Side-chain substitutions in an antibody against a bacterial cupin

The target was a bacterial protein containing a cupin type-2 domain. The binding site was a patch of strands and loops where several acidic side chains lay among a few nonpolar ones.

Target sequence: MNVIRLKDAPTYHPPGHVDMRCLRVQGKEAGPSDGLVMNLCHLLPGGSTGMDASPVEKMYLVLEGRVTISNGETEVELDRWDSVRIAAHEPRLVENRTNVPATVLLAMPDPARPAPS

Starting antibody Fv: VH: QVQLVQSGAEVKKPGASVKVSCKASGYTSRVLGINWVRQAPGQGLEWMGWIVPGYDWTDYAQKVQGRVTMTADTSTSTAYMDLRSLRSDDTAVYYCARFKTRYNDYSEDVWGQGTTVTVSS VL: DIVMTQTPLSLSVTPGQPASISCKSSQSLLDSDGNTSLYWYLQKPGQPPQLLIYEVSNRASGVPDRFSGSGSGTDFTLKISRVEAEDVGIYYCMQMMPGPRTFGQGTKVEIK

In silico complex, binder last:
């Protein structure tokens, strides 16, 4: 059992992210994992991930506030407790268009660890 | 109603560059992609790449990778396609387009009128 | 890049007769959400392409019901139940899977 308290969670800095604070809460810098990574990201008003495509799927869950998500083909607004799955190689943008902070949980496979067959 | 209006025809020499513009009017979104498609005389359609204007996110066809740069100016609702080191086989009509998808509730499939680029020595 | 192969490349049809165009992809067009990203376009002479069918079988707005799409995986078909003079042009299949998008070579449909 590995416990990470939020006050001790490592910060990480993904390329292209603006006005965001991203925390590794499990996996990678935050401790051992067999294939899962869990991140918590705070978005200031106007904050965004930018548009990027990942080799692994990503799942976002809104913990606080409202975000807009786009894959370049559609855009949706998600409120607290709404979630979305982004497929491997699918482009993804998460953006806070509101005047208040937003917080999202990101779950994904570790790209350095192949999924079990 | 979204409309895509492209810049006028161009004649270029081999080794030159061309920059084609695509101005959107009507409802647009800076987080929805604009595609570029070309068609050589008497040939089929060739997808070149797309751009998400608000973030300059691009993905290019392998065949033109390294010679193409797609950009956008969201303040003028205009996308650009810059093709460098032109060859005679780059002679084509160049289209910008917004494709209809399963998610697209706000618009139908929309194509620009096309821009003829002629590369001759 | 996914290769899209159309057959036939040219089709001459008597007015009022059916037409059928095949499109085959080099890999499955079934995405990980369970959707199939296969599209059909018609390019009439002197015009930009226009969408006929999206997501295998859905007709775009204003497309007559004589046009139908079918297929799954790597094998897809566009059918025109009764070809009319206005249907003349070049038909393309296109895929929109994640990554580079690609068109088939086109099928020219003519009235004889």
């Amino acid at each position: 059992m590995n416990v990470i308290r939020l006050k001790d969670a490592p910060t990480y800095h993904p390329p292209g992210h603006v006005d965001m604070r991203c925390l590794r809460v499990q996996g990678k810098e935050a401790g051992p994992s067999d294939g899962l990574v869990m991140n918590l990201c705070h978005l200031l008003p106007g904050g965004s991930t930018g548009m990027d495509a990942s080799p692994v799927e990503k799942m976002y869950l809104v913990l606080e506030g409202r975000v807009t998500i786009s894959n370049g083909e559609t855009e949706v607004e998600l409120d607290r407790w709404d979630s979305v799955r982004i497929a491997a190689h699918e482009p993804r943008l998460v953006e806070n268009r509101t005047n208040v902070p937003a917080t999202v949980l990101l779950a994904m496979p570790d790209p350095a660890r192949p999924a079990p067959s | 109603q979204v409309q895509l209006v492209q810049s006028g025809a161009e004649v270029k020499k081999p080794g030159a560059s061309v920059k084609v513009s695509c101005k959107a009017s009507g409802y647009t979104s800076r987080v929805l992609g604009i595609n570029w498609v070309r068609q050589a005389p008497g040939q089929g359609l060739e997808w070149m790449g797309w751009i998400v204007p608000g973030y300059d996110w691009t993905d290019y066809a392998q065949k033109v990778q390294g010679r193409v740069t797609m950009t956008a100016d969201t303040s003028t609702s205009t996308a650009y396609m810059d093709l460098r080191s032109l060859r005679s086989d780059d002679t084509a009509v160049y289209y910008c387009a917004r494709f209809k998808t399963r998610y697209n509730d706000y618009s139908e499939d929309v194509w620009g009128q096309g821009t003829t680029v002629t590369v001759s020595s | 890049d996914i290769v899209m192969t159309q057959t036939p490349l040219s089709l001459s049809v008597t007015p009022g007769q059916p037409a059928s165009i095949s499109c085959k992809s080099s890999q499955s067009l079934l995405d990980s959400d369970g959707n199939t990203s296969l599209y059909w376009y018609l390019q009439k002479p002197g015009q930009p392409p226009q969408l006929l069918i999206y997501e295998v079988s859905n007709r775009a707005s204003g497309v007559p019901d004589r046009f139908s799409g079918s297929g799954s995986g790597t094998d897809f078909t566009l059918k025109i139940s009764r070809v009319e003079a206005e249907d003349v042009g070049i038909y393309y299949c296109m895929q929109m899977m994640p990554g580079p998008r690609t068109f088939g070579q086109g099928t020219k449909v003519e009235i004889k």

Antibody residues carry the prefix H: (heavy chain) or L: (light chain) and are numbered sequentially along each chain; target residues have no prefix. At the start, CDR-H1 lay against Glu75 and Glu95, CDR-H2 covered Met51, Gly72, Pro91 and Leu93, and CDR-H3 met Glu73 and Thr74. The light chain reached Glu73, Arg85, His89 and Glu90. All structures and binding outcomes here were predicted by computation, and none was measured in an assay.

1. The starting Fv, as the first working design, received H:L32Y + H:W57N. H:Leu32 had only grazed Gly72, whereas H:Trp57 had rested on Met51, Asp52 and Ala53. Predicted binding was far weaker, and the pair was dropped. No reliable pose emerged. Asparagine may have covered too little surface, or tyrosine may have crowded the interface.

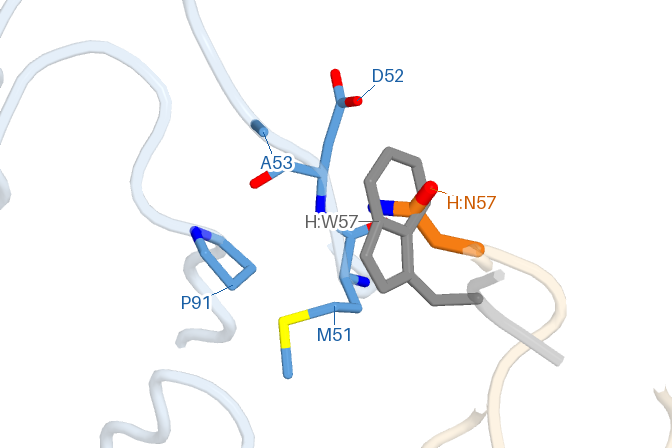
H:W57N near Met51, Asp52, Ala53 and Pro91, with the old side chain gray, the new one orange and target residues blue. Each close-up shows one of several predicted models, with close polar atoms joined by dashes; a bond that most other predictions lack is treated as absent in the text.

2. H:Y103L replaced a CDR-H3 tyrosine that lay against Glu73 and Thr74 and hydrogen-bonded to Thr74 through its backbone. Computed binding went down sharply, so the working design stood. The variant could not be placed with confidence. In this background, the ring probably supplied the loop's main hold on the target.

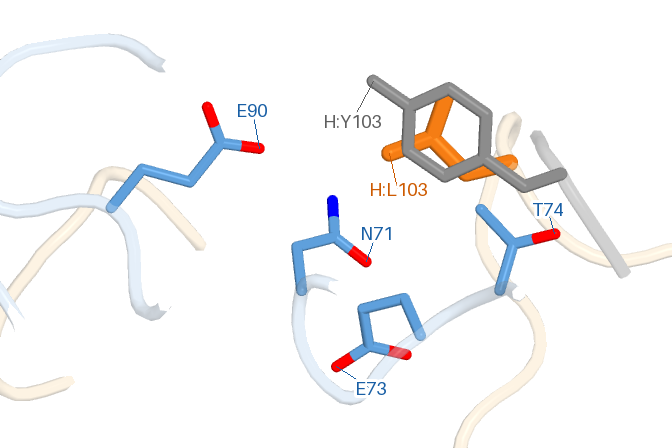
H:Y103L with Asn71, Glu73, Thr74 and Glu90.

3. H:V52F + L:P98D changed a valine touching Met51 and Gly72 and a CDR-L3 proline touching His89 and Glu90. The pair was predicted to impair binding severely and was discarded. No convincing complex formed. Phenylalanine may have been too bulky, or aspartate may have been repelled by Glu90.

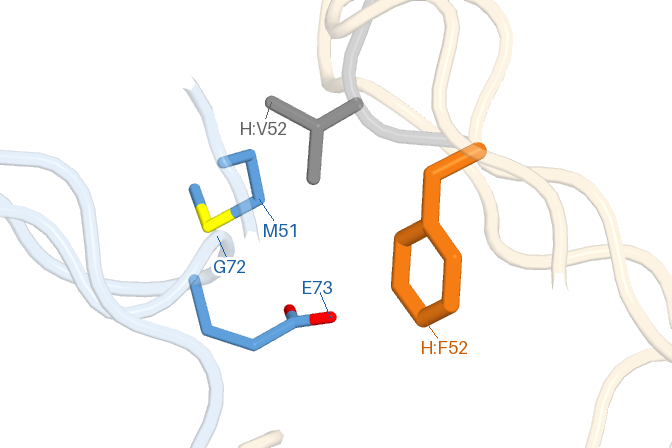
H:V52F beside Met51, Gly72 and Glu73.

4. In H:V31W + H:Y55L, the original valine had contacted Glu75, while the tyrosine had covered Met51 and Leu93 and hydrogen-bonded to Glu95. The modelled interaction got much weaker, and neither substitution was kept. With the pose uncertain, crowding by tryptophan and loss of a polar group at H:55 were both plausible causes.

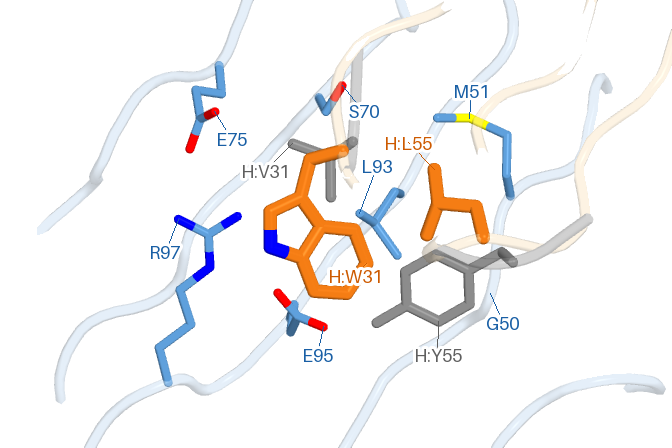
H:V31W + H:Y55L among Met51, Glu75, Leu93 and Glu95.

5. H:V31H + H:W50H altered the same valine beside Glu75 and a CDR-H2 tryptophan lying over Gly72 and Pro91. Computed binding fell steeply, and the variant was set aside. It had no dependable pose. The smaller, more polar histidine may have replaced tryptophan poorly, although either substitution could have been responsible.

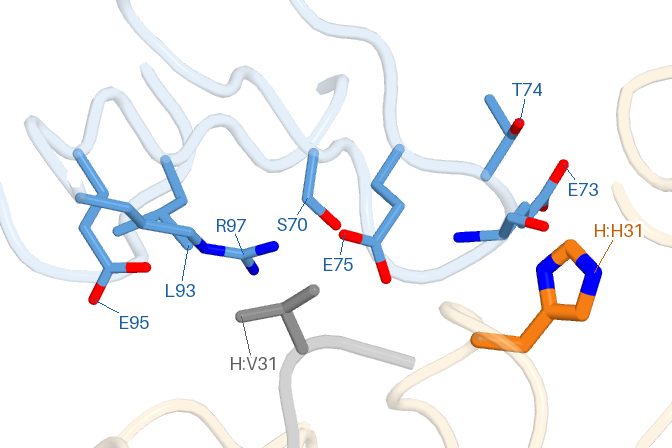
H:V31H near Ser70, Glu75, Leu93 and Glu95.

6. H:T101Y + H:Y103L changed a threonine that scarcely reached Glu73, together with the tyrosine on Glu73 and Thr74. Predicted binding was stronger, and this became the working design. H:Tyr101 now lay against Glu73 and Thr74 and hydrogen-bonded to Asn71, while H:Leu103 made no lasting contact. Comparison with variant 2 credited H:T101Y, whose ring apparently took over the lost tyrosine's role.

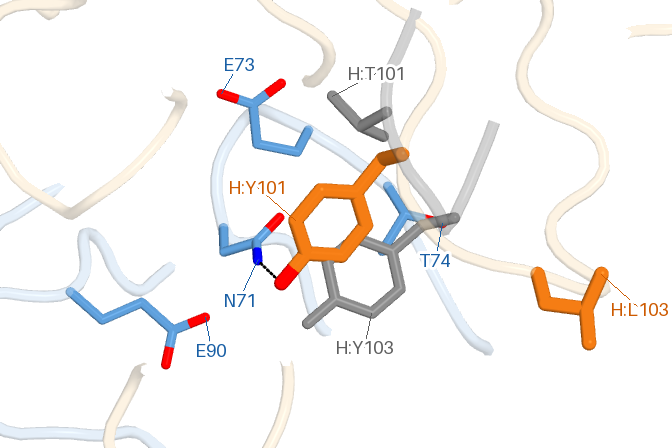
H:T101Y + H:Y103L with Asn71, Glu73, Thr74 and Glu90.

7. H:W57Y + L:L38F exchanged the tryptophan on Met51, Asp52 and Ala53 and a leucine without stable target contact. Computed binding was essentially unchanged, and the pair was not adopted. H:Tyr57 touched Met51, Asp52 and Pro91, L:Phe38 stayed clear of the target, and CDR-H3 gained hydrogen bonds to Glu73 and Thr74. The smaller ring seemed an adequate replacement.

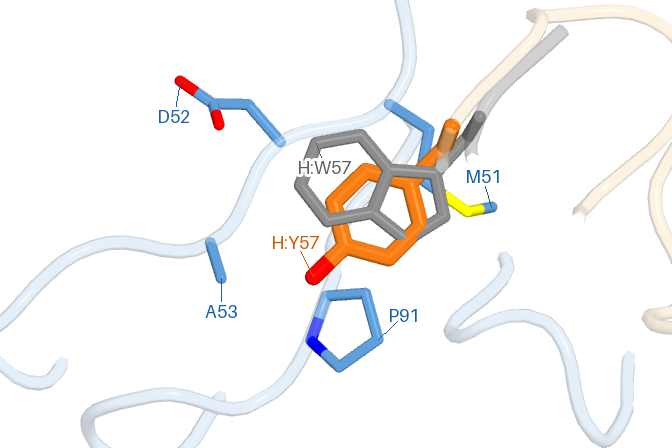
H:W57Y beside Met51, Asp52, Ala53 and Pro91.

8. H:Y101L + L:R101Y removed the tyrosine engaging Asn71, Glu73 and Thr74 and the CDR-L3 arginine salt-bridged to Glu73. The modelled interaction became far weaker, so both residues were retained. No trustworthy pose was found. Glu73 had lost two partners at once, a likely cause, but their contributions could not be separated.

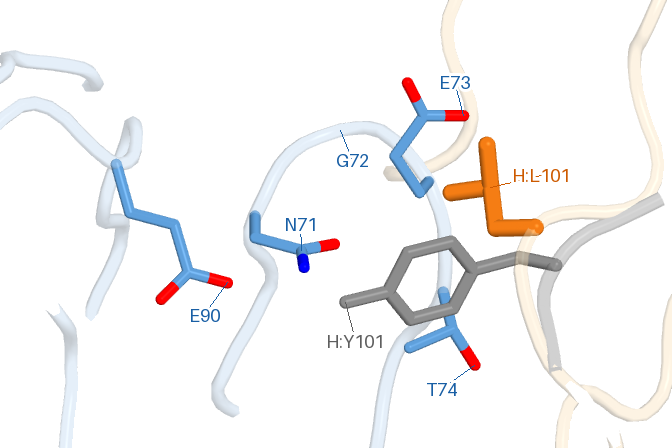
H:Y101L near Asn71, Gly72, Glu73 and Thr74.

9. H:V52I + H:Y101F enlarged the valine on Met51 and removed the hydroxyl from the tyrosine bonded to Asn71. Predicted binding was weaker, and the variant was dropped. H:Ile52 still touched Met51 and H:Phe101 still covered Glu73 and Thr74, but the Asn71 hydrogen bond was gone. That loss probably mattered, although isoleucine's bulk and contact shifts elsewhere may have contributed.

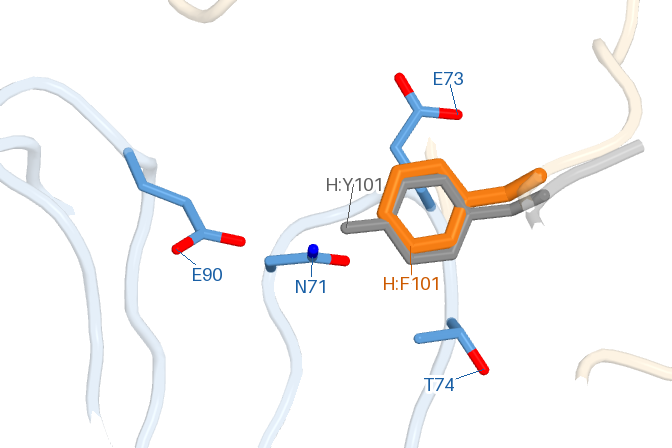
H:Y101F with Asn71, Glu73, Thr74 and Glu90.

10. H:P53L + H:W57Y replaced a CDR-H2 proline lacking persistent target contact and the tryptophan on Met51, Asp52 and Ala53. Computed binding went up, and both substitutions were carried forward. H:Tyr57 kept those partners and added Pro91, while H:Leu53 remained off the target. Elsewhere, H:Val52 reached Gly72, H:Leu103 reached Thr74 and H:Tyr55 hydrogen-bonded to Arg97, but CDR-H1 lost bonds to Ser70 and Glu75. Given the neutral result of variant 7, removing proline may have let the loop settle differently, though neither substitution was tested alone.

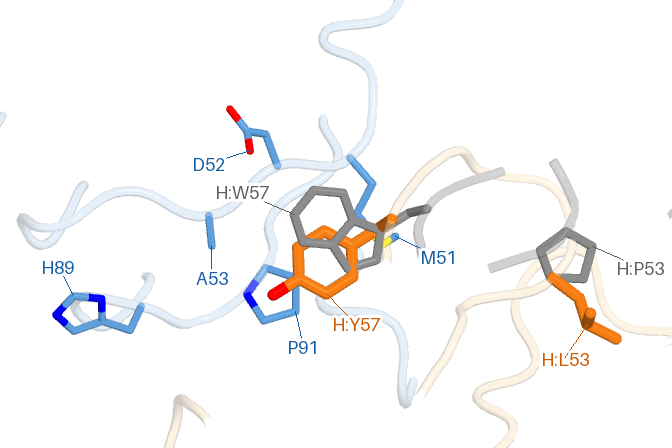
H:P53L + H:W57Y near Met51, Asp52, Ala53 and Pro91.

11. H:Y55E put an acid in place of the tyrosine that covered Met51 and Leu93 and bonded to Arg97. It was predicted to improve binding and joined the working design. Glutamate still touched Met51 and Leu93 and hydrogen-bonded to the Met51 backbone. CDR-H1 gained contacts with Glu75 and Glu95, while L:Asp31 lost its salt bridge to Arg85 and L:Pro98 left Glu90. A carboxylate readily accepts a backbone hydrogen bond, which may have helped outweigh repulsion from nearby Glu95.

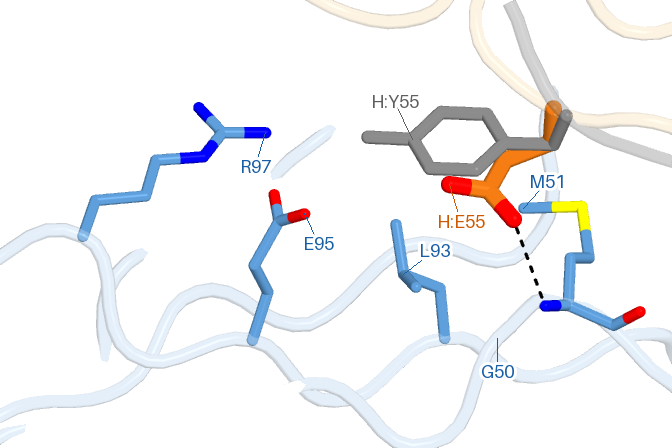
H:Y55E among Met51, Leu93, Glu95 and Arg97.

12. H:N104L changed a CDR-H3 asparagine that hydrogen-bonded to the Glu73 backbone and touched Thr74. Predicted binding was much weaker, and asparagine stayed. Leucine made no sustained contact, and H:Ser29 slipped off Glu75. Because the two side chains are broadly similar in shape, the polar amide was probably what counted.

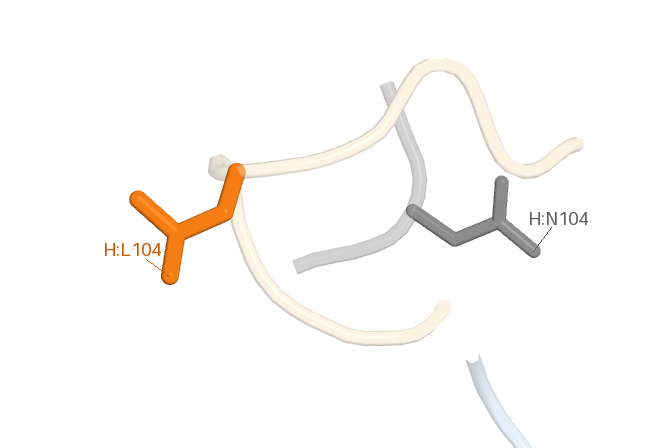
Close-up of H:N104L.

13. H:E55L + H:Y101E replaced the glutamate on Met51 and Leu93 and the tyrosine on Asn71, Glu73 and Thr74. Computed binding dropped greatly, and the pair was rejected. The complex had no well-defined pose. Leucine's side chain could not hydrogen-bond to Met51, and the new glutamate may have repelled Glu73; either might have explained the loss.

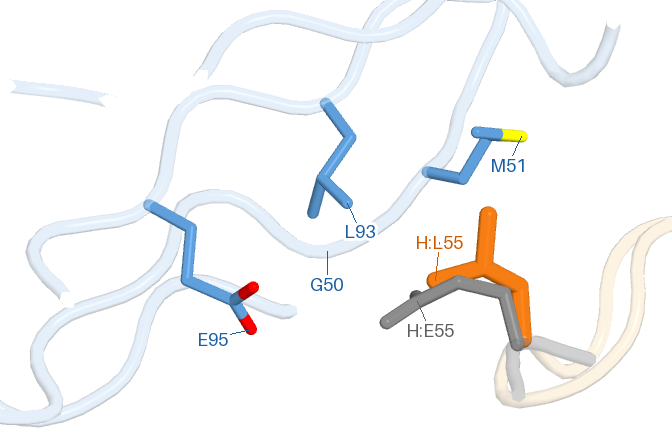
H:E55L beside Gly50, Met51, Leu93 and Glu95.

14. H:V52Y + H:Y57M altered the valine on Met51 and Gly72 and the tyrosine spanning Met51, Asp52, Ala53 and Pro91. The modelled interaction weakened greatly, leaving the working design as it was. The antibody adopted a different pose, with H:Tyr52 hydrogen-bonding to Asp52 and touching Ser54 and Pro55, and H:Met57 meeting Val56, Met108 and Pro111. Added bulk at H:52 or the missing ring at H:57 may have spoiled the original fit.

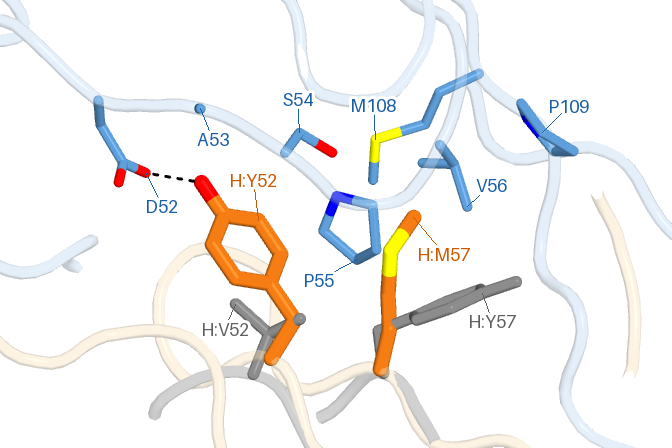
H:V52Y + H:Y57M with Asp52, Ser54, Pro55, Val56 and Met108.

15. H:Y101R + H:N104R substituted arginine for the tyrosine on Asn71, Glu73 and Thr74 and the asparagine on Glu73 and Thr74. Predicted binding was far weaker, and neither was kept. H:Arg101 formed a salt bridge with Glu73 but lacked the Asn71 and Thr74 contacts. H:Arg104 found no stable partner, and CDR-H1 lost contacts with Glu75. Opposite charge apparently could not replace well-placed packing and hydrogen bonds.

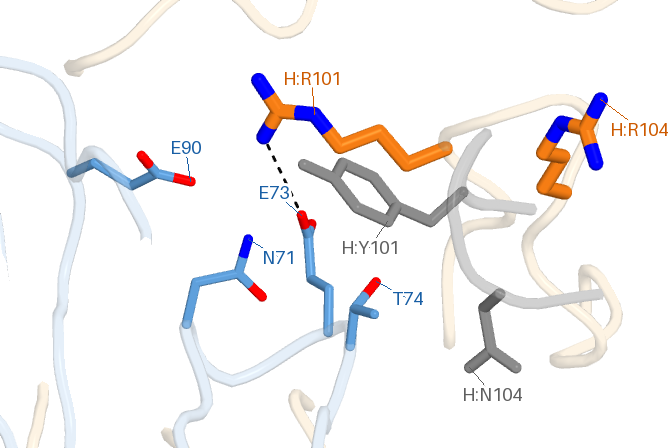
H:Y101R + H:N104R near Asn71, Glu73, Thr74 and Glu90.

The best design overall was variant 11, carrying H:P53L + H:Y55E + H:W57Y + H:T101Y + H:Y103L. Its predicted binding was far stronger than that of the starting Fv, and its interface was modelled with confidence.

Final sequence: VH: QVQLVQSGAEVKKPGASVKVSCKASGYTSRVLGINWVRQAPGQGLEWMGWIVLGEDYTDYAQKVQGRVTMTADTSTSTAYMDLRSLRSDDTAVYYCARFKYRLNDYSEDVWGQGTTVTVSS VL: DIVMTQTPLSLSVTPGQPASISCKSSQSLLDSDGNTSLYWYLQKPGQPPQLLIYEVSNRASGVPDRFSGSGSGTDFTLKISRVEAEDVGIYYCMQMMPGPRTFGQGTKVEIK

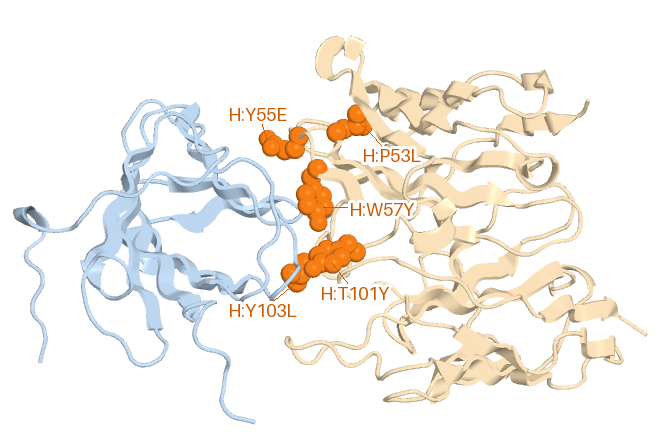
The whole final complex, with the target pale blue, the antibody pale orange and side chains that differ from the start as orange spheres.

Along the target's Asn71 to Thr74 segment, the predictions favored side chains that both packed and hydrogen-bonded: tyrosine at H:101 and asparagine at H:104, with L:Arg101 pairing with Glu73. Around Met51 they favored glutamate at H:55 to reach the backbone, a small nonpolar residue at H:52 and an aromatic ring at H:57, best as tyrosine alongside H:Leu53. H:Trp50 over Gly72 and Pro91, H:Val31 on Glu75, H:Arg30 on Glu95, L:Pro98 on His89, and L:Ser32 and L:Asp33 on Arg85 carried much of the remaining interface.

The predictions disfavored leucine at H:104 and leaving Glu73 and Thr74 without an aromatic partner. Less certainly, because the substitutions came in pairs, they also argued against rings at H:31 or H:52, histidine at H:50, leucine at H:55, nonaromatic residues at H:57, and trading CDR-H3's hydrogen-bonding side chains for arginines, acidic though the site was.